The target is pirin from fungi.

Target sequence: MFSRIAQSFKKETAPPTSKIHRSTRNMSSKPSTTTMFRGLPVIPDETYTTNTPRKISKSFLAAEVEEGVGMRVRRGIGLARLPHLSPFIMLDHFNSTFGNDMDASAPDHPHRGQETISYIISGGVDHEDFAGNRGTLEAGDLQFMTAGRGIMHSEIPIHNGNGEPNVGMQLWVDLPKELKYCEPRYRDLKAKEIPEAVEDGGSGLAFGVESKKELSYTPVWYLHFTVQPGGSLHQSLPQTWNAFAYVLEGAIQVSNGSDAEAPSRSIGQFHMAVFEQEGDSVSISVSADAKEAANFILVAGLPLDQPIVQYGPFVVTSREEVQQAVRDFRRGENGFERAVGWVSENSKSRRNSVVV

Starting binder sequence: PTEEGLKEMLYGDPDEVMEKRLAMVQAYIDKVVAELAAEGYEVNVEAYLDENMQLVIEVSAPGGDEDALEAFYDKVDVDALMSKYS

Backbone model:
């Protein structure tokens, strides 16, 4: 069952009448550390408000890097400027117009210790894993994958002959230490299953998902907004969660704190905006003078109080666990039994869109 | 990581791969720092492997000079250099 996590859009044509008064009793506070029950995070119930917008702690252009075979991506998390932002380990924006080779792909590769959220914006991706699970993600689809103790899979963009680019996001989410060796799983959500809100007259499209145990073990809010020139929104976030925005198209003006007279920050295409944990919301607008709608994601997640130790596709908590992951992979043990000698069918016979 | 880098990581010694990665990053950082100095920017950069063999890059500038720090991040392309392993 989907959860509604987006706040409504507001039109720019209606000036703010007053600050939202914080009128609800605090029925919860977010813990500064994760509370665990049977290895799962326990999140207190709370009322979401928009009284104290967060400040931006940093913003920067997501750098282009090479990935897989012939693929260029823009990386927002997992680079020197932002090595991680717990629970987030990596954020990649792929777009076939970034100068990718026609055969650009992420062929057969392992994972351990994390979850991934793949969001297809345009085009499609064929996926296959070492257990024989196969499928195609299309525009608007989300895939939640728990790598847990080990998975081997491939992700191959679908090329079509009509020139439509392949565009999407891949987000790596850390697993709580107690869950890093759980069984792998997938949950694909088709675009129709994802909650959507459209505000008449204000011109905004927001949809997103509050992750739950069925989708991901680590709690995440994943929101995708389209906001027209002159539009604005106030989006609540769980207290203390780490959050960021990444701009796909256009530019956004972000309120920098709760002082309505403080200068906003302009965040342009392909830039990350990382929010401070203090505050209950973010406030975003698009200039009435903008020539195009702003298209961006807003992502928040529950920080995990644990070390982050990454070695390529392995996300663990210590050097010893890195050594174990490499040994297990080479020996085909402890979750990698099916990886030994495995070659995906998709990698053997690269699927392409053709003009028929 | 690139396909070649992934294979080195999966079939090589993890500690040796990380030491190799550090050496490549250090050589590149030394070059960038020298170029910035020629442009009038002073930054101090330390790159090392922590107790879990994770690469750490710490950057500072005298007096907290934000222009120098931004110039470093605008010029540095360590992620492209290291995309093979990242």
């Amino acid at each position: 069952m989907f959860s509604r996590i987006a706040q409504s859009f507001k039109k720019e044509t209606a000036p703010p009448t007053s600050k939202i008064h914080r009128s609800t009793r605090n029925m919860s506070s977010k813990p500064s550390t994760t509370t665990m029950f049977r290895g799962l995070p326990v999140i207190p119930d709370e009322t979401y408000t928009t009284n104290t917008p967060r400040k931006i702690s940093k913003s920067f252009l997501a750098a282009e890097v090479e990935e897989g075979v012939g693929m260029r991506v823009r990386r927002g998390i997992g680079l020197a400027r932002l090595p991680h932002l717990s629970p987030f380990i990596m954020l990649d924006h792929f777009n076939s117009t970034f100068g990718n080779d026609m055969d650009a792909s992420a062929p057969d590769h392992p994972h351990r210790g994390q979850e991934t959220i793949s969001y297809i914006i345009s085009g499609g991706v064929d996926h296959e894993d070492f257990a024989g699970n196969r499928g195609t993600l299309e525009a608007g689809d989300l895939q939640f994958m728990t790598a847990g103790r080990g998975i081997m899979h491939s992700e191959i963009p679908i090329h079509n002959g009509n020139g439509e680019p392949n565009v999407g996001m891949q987000l790596w989410v850390d697993l709580p230490k107690e869950l890093k060796y759980c069984e792998p799983r997938y949950r694909d959500l088709k675009a129709k299953e994802i909650p959507e809100a459209v505000e008449d007259g204000g011109s905004g499209l927001a949809f997103g998902v509050e992750s739950k145990k069925e989708l991901s073990y680590t709690p995440v809010w994943y929101l995708h907004f389209t906001v027209q020139p002159g539009g604005s929104l106030h989006q609540s976030l769980p207290q203390t969660w780490n959050a960021f925005a990444y701009v796909l198209e256009g530019a956004i003006q972000v309120s920098n704190g709760s002082d309505a007279e403080a200068p906003s920050r302009s965040i342009g295409q392909f830039h990350m905006a990382v929010f401070e944990q203090e505050g209950d919301s973010v406030s975003i607008s698009v200039s009435a003078d903008a020539k195009e709608a702003a298209n961006f994601i807003l992502v928040a997640g529950l920080p995990l109080d644990q070390p982050i130790v990454q070695y390529g596709p392995f996300v663990v908590t210590s050097r010893e666990e890195v050594q174990q992951a490499v040994r297990d992979f080479r020996r085909g043990e402890n979750g990698f039994e099916r990886a030994v000698g495995w070659v995906s069918e998709n990698s053997k016979s690269r699927r392409n869109s053709v003009v028929v | 990581p690139t396909e070649e880098g992934l294979k080195e990581m999966l079939y090589g010694d993890p500690d040796e791969v990380m030491e190799k990665r550090l050496a490549m990053v250090q050589a590149y950082i030394d070059k960038v720092v020298a170029e910035l100095a020629a442009e009038g920017y002073e930054v101090n950069v330390e790159a090392y492997l922590d107790e879990n063999m994770q690469l750490v890059i710490e950057v500072s500038a005298p007096g907290g000079d934000e222009d120098a720090l931004e110039a470093f991040y605008d010029k540095v392309d360590v992620d492209a250099l290291m995309s093979k392993y990242s």

Every structure and outcome here is computed from a predicted interface, not measured.

Could you assess whether P1A/E3Y/N52M makes a better or a worse binder? A worse one, by prediction. The binder's Tyr3 keeps Glu3's contacts with target Gly68 and Val69 and adds Val354, while Ala1 adds a hydrogen bond to target Glu67. But the binder shifts, Met52 loses Asn52's hydrogen bond to the target's Arg319 backbone, and binder Gln54 loses its bond to Gln310. These losses may outweigh the gains.

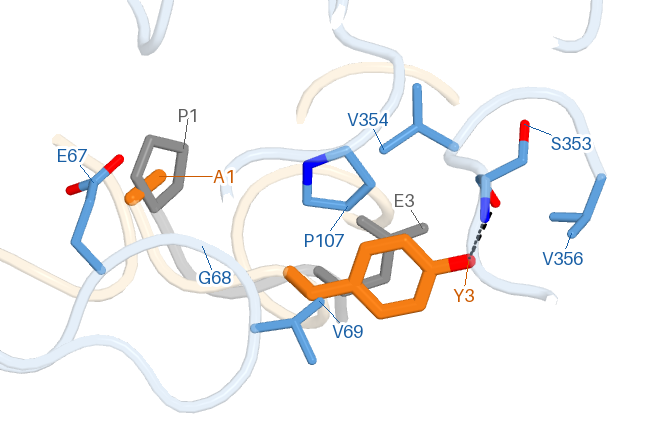
E3Y and P1A near target Glu67, Gly68, Val69 and Val354, with old side chains gray, new ones orange and target residues blue. Dashes in these pictures mark polar contacts in a single prediction; the text goes by what most predictions agree on, which may be fewer bonds.

Is N52D/M53W/Y85S harmful or helpful? Harmful, the prediction suggests. The binder's Trp53 reaches target Val309, Tyr311 and Val322 as well as Arg319, which Met53 already touched. However, Asp52 retains only target Val309, and binder Asp15 loses its salt bridge to Arg319. The bulky ring may be what displaces the binder, though it is not tested alone.

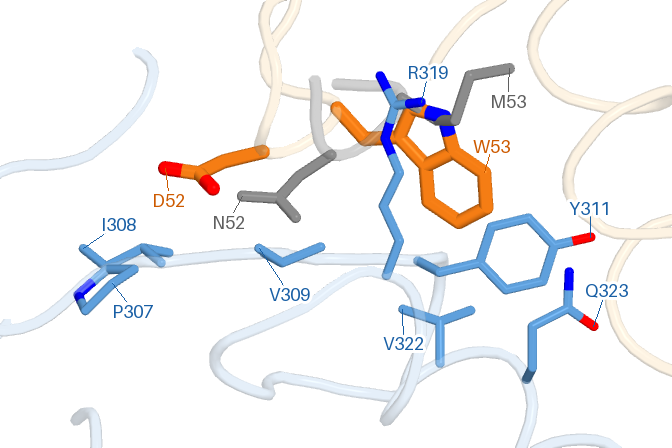
N52D and M53W among target Val309, Tyr311, Arg319 and Val322.

Does the N52D/E70D/V76L variant represent an improvement in binding? Yes, a predicted improvement, and it becomes the best design so far. This time the binder's Asp52 keeps the hydrogen bond to the target's Arg319 backbone, despite the like charge of nearby Glu320. Binder Asp70 forms a salt bridge and a hydrogen bond with target Arg81, where Glu70 had no lasting contact, and Leu76 grazes target Ala80. The new charge pair is a plausible cause, but the three edits share the credit.

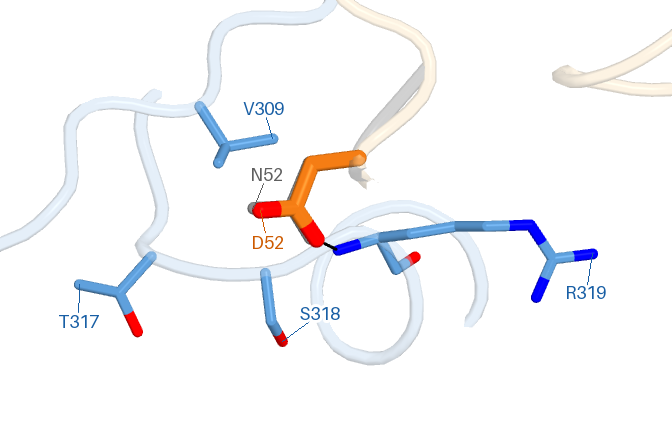
N52D beside target Val309, Ser318 and Arg319.

Can you determine whether binding rises after K7R/M18Q/S86N? No, predicted binding stays about flat, and the edits are dropped. Binder position 7 stays off the target, and Gln18 lies against target Tyr311 as Met18 did. The binder's Asn86 adds a hydrogen bond to the target's Gly78 backbone, with no evident net benefit.

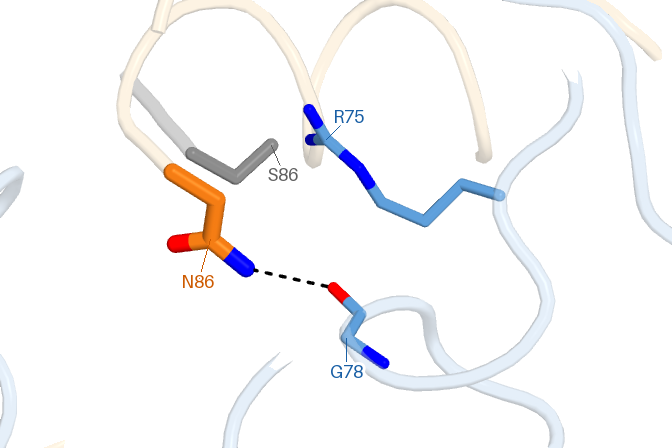
S86N beside target Arg75 and Gly78.

Is binding diminished in the E3D/D15E/D77S variant? No, it is predicted to be about the same, so the best design so far stands. The binder's Asp3 preserves the bond to target Gly68, which runs between backbones and needs no particular side chain. Binder Glu15 gives up the salt bridge to target Arg319, and Ser77 leaves target Leu79, so neither contact seems essential.

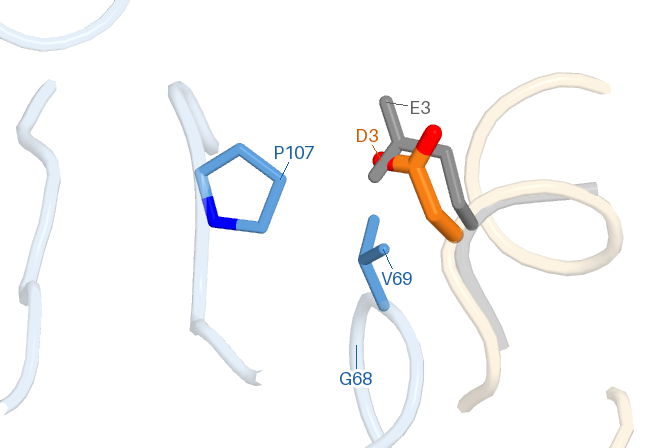
E3D beside target Gly68, Val69 and Pro107.

Would E8D/Y11H/D52G make this a better or a worse binder? A worse binder, as modelled. The binder's His11 keeps the backbone bond to target Arg330 but loses Tyr11's packing against Phe329. Gly52, with no side chain, loses the hydrogen bond to target Arg319 and hardly reaches Val309. Either loss could explain the decline, whereas binder Glu8 had little contact to lose.

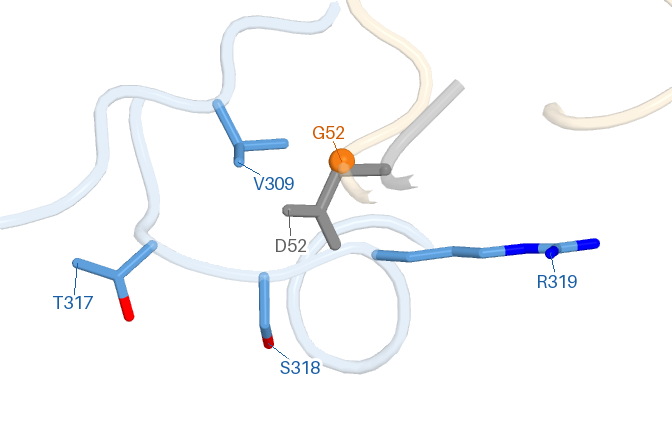
D52G beside target Val309, Ser318 and Arg319.

Does D13Y/D15E/E51P harm or help? It harms greatly in the prediction, which finds no reliable placement for the binder. Since D15E was tolerated earlier, suspicion falls on the other edits. Binder Asp13 and Glu51 only brush the target, so their contacts do not explain the result. A large ring or a rigid proline might disturb their loops.

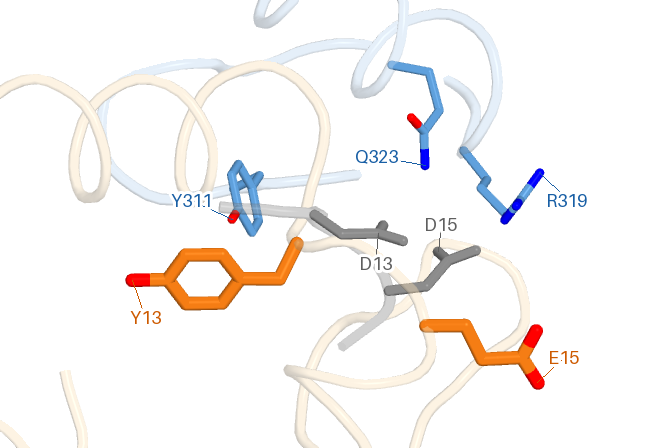
D13Y and D15E laid onto the earlier design's pose, near target Tyr311, Arg319 and Gln323.

Is the Y11V/Y73R/D74E variant an improvement? No, it is a large predicted regression, and the binder shifts. Its Val11 loses target Phe329, as His11 did. Binder Tyr73 lay against target Ala80 and Arg81, but Arg73 scarcely contacts the target, and Glu74 loses Asp74's salt bridge to Arg81. Bringing a positive charge toward that arginine probably works against the acidic residues holding it.

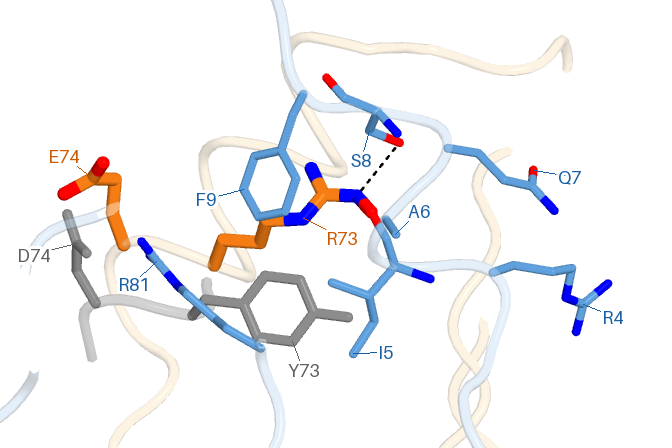
Y73R and D74E with target Arg81 and residues Arg4 to Phe9.

Does binding rise after M9F/D13Q/D15Y? No, predicted binding falls sharply, with no dependable bound arrangement. The binder's flexible Met9 fitted against target Tyr311 and Gly312, where a rigid ring may not. The variant also removes the charges of binder Asp13 and Asp15, the latter paired with target Arg319, so the cause is uncertain.

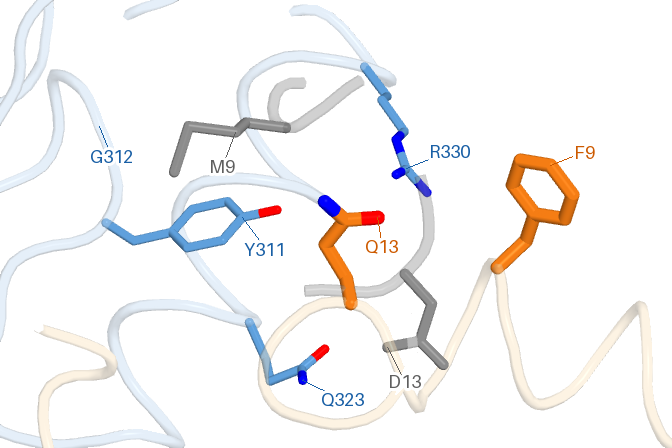
M9F and D13Q laid onto the earlier design's pose, near target Tyr311, Gly312, Gln323 and Arg330.

Does P14N/V78A/S83D diminish binding? Yes, severely by prediction, and the binder cannot be placed with confidence. Its Pro14 nestled among target Tyr311, Val322, Gln323 and Val326, a largely nonpolar patch that probably suits asparagine poorly. Binder Ser83 touched target Val65 and bonded to the Glu66 backbone, where aspartate might be repelled. Binder Val78 made only a glancing contact.

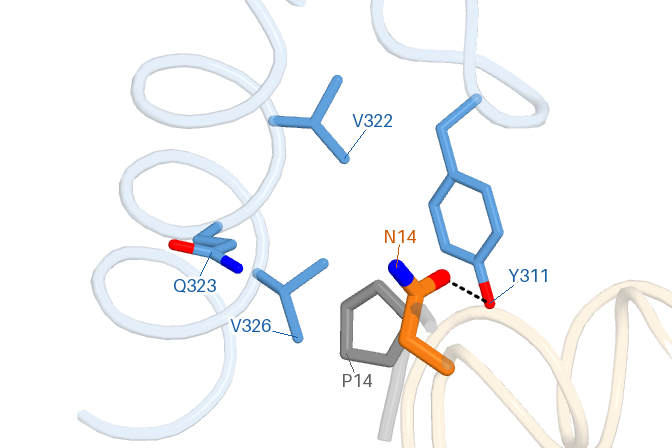
P14N among target Tyr311, Val322, Gln323 and Val326.

Could you judge whether E8M/Q54M/I57Y gives a better or a worse binder? Neither; it stays comparable in the prediction and is not kept. The binder's Met54 still rests on target Val309 and Gln310 but cannot make Gln54's hydrogen bond. Binder Tyr57 gains packing against target Ala80, which may compensate, while Met8 remains peripheral.

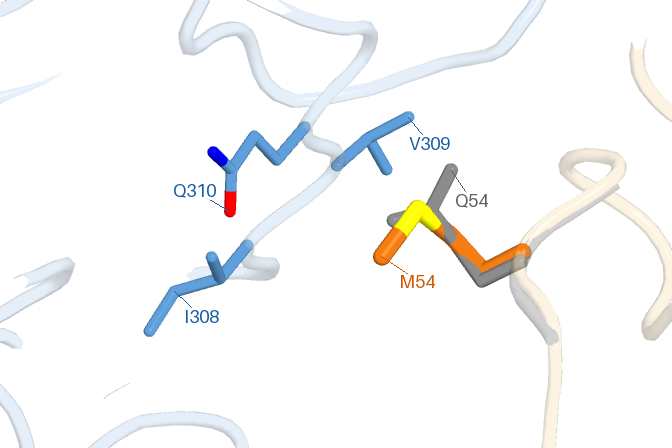
Q54M beside target Ile308, Val309 and Gln310.

Is P1H/L10T/S83Y harmful or helpful? Very harmful, as computed, leaving no trustworthy model of the complex. The binder's Leu10 sat against target Pro110, Phe314 and Phe329, a hydrophobic pocket that small, polar threonine would probably fill badly. Binder Tyr83 could also crowd target Val65, and His1 replaces a residue bonded through its backbone to target Gly68. No single edit can be blamed.

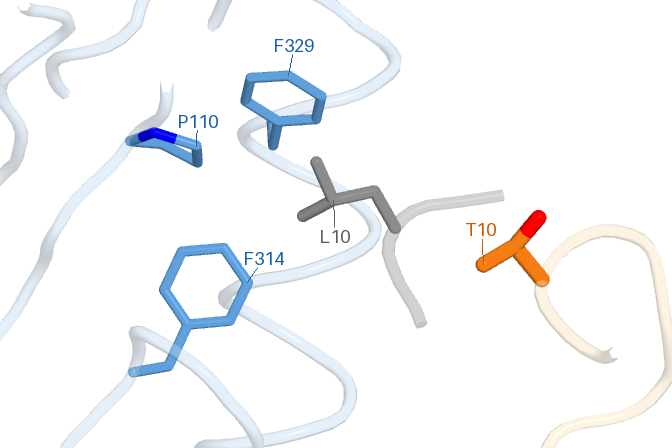
L10T laid onto the earlier design's pose, among target Pro110, Phe314 and Phe329.

Does the M53Q/V78A/S86N variant improve binding? Yes, an improvement is predicted, and these edits join the best design so far. The binder's Gln53 keeps Met53's contact with target Arg319, and Ala78 stays marginal. Binder Asn86 hydrogen bonds to target Arg75 and Gly78, which Ser86 did not. Those bonds may help, but S86N also appeared in a neutral step, so the combination may matter.

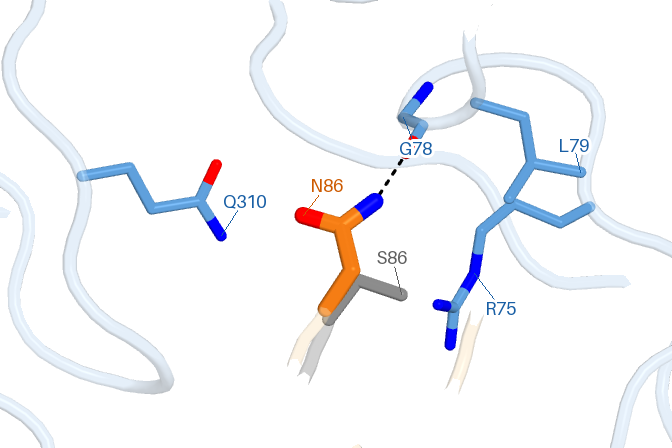
S86N near target Arg75, Gly78, Leu79 and Gln310.

Can you tell whether binding rises after G12A/D70F/L76G? No, it falls steeply in the prediction. The binder's Ala12 retains the backbone bond to target Arg330. Phe70, however, loses both of Asp70's bonds to target Arg81, and binder Asp74's salt bridge and Tyr73's contact with target Ala80 vanish too. Gly76 may add to the damage by loosening the binder helix that carries these residues.

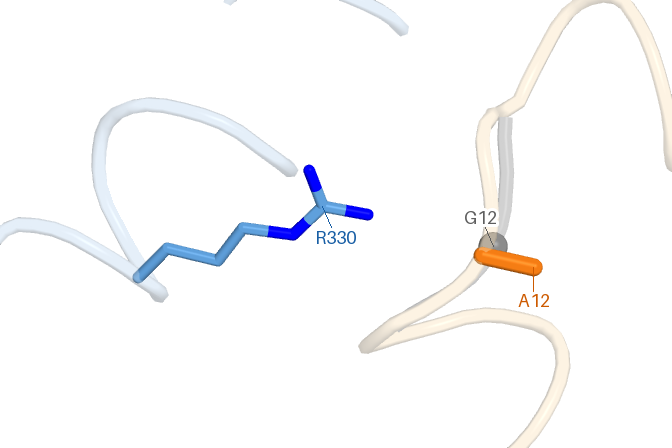
G12A beside target Arg330.

The best design overall carries N52D/M53Q/E70D/V76L/V78A/S86N and is predicted to bind better than the start.

Final binder sequence: PTEEGLKEMLYGDPDEVMEKRLAMVQAYIDKVVAELAAEGYEVNVEAYLDEDQQLVIEVSAPGGDEDALDAFYDKLDADALMSKYN

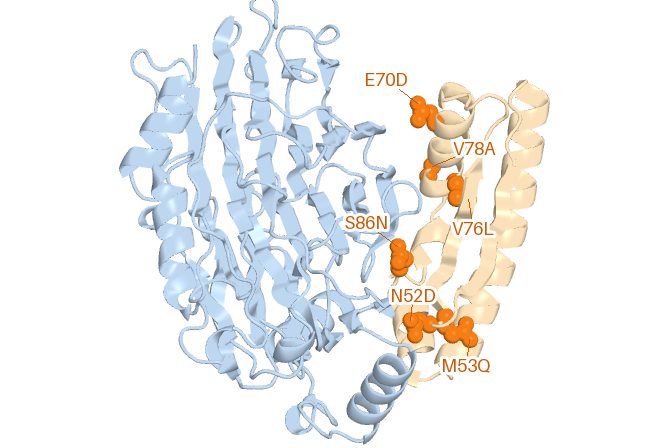
The final complex, with the target pale blue, the binder pale orange and side chains that differ from the start as orange spheres.

What does this target want from a binder? The predictions favor a nonpolar core: binder Met9 and Pro14 around target Tyr311, Leu10 in the Pro110, Phe314 and Phe329 pocket, and Tyr11 against Phe329. They also favor aspartates at binder positions 70 and 74 for target Arg81, with Tyr73 alongside, and a small hydrogen-bonding side chain at 52 for the Arg319 backbone. Asn86 may add useful bonds, and positions 7, 18 and 54 tolerate the edits tried.

Because the edits come in groups, the cautions are inferences. The predictions argue against polar replacements at binder positions 10 and 14, smaller residues at 11, large rings at 9 and 53, edits to Asp13 or Ser83, and anything that breaks the charge pairing with target Arg81.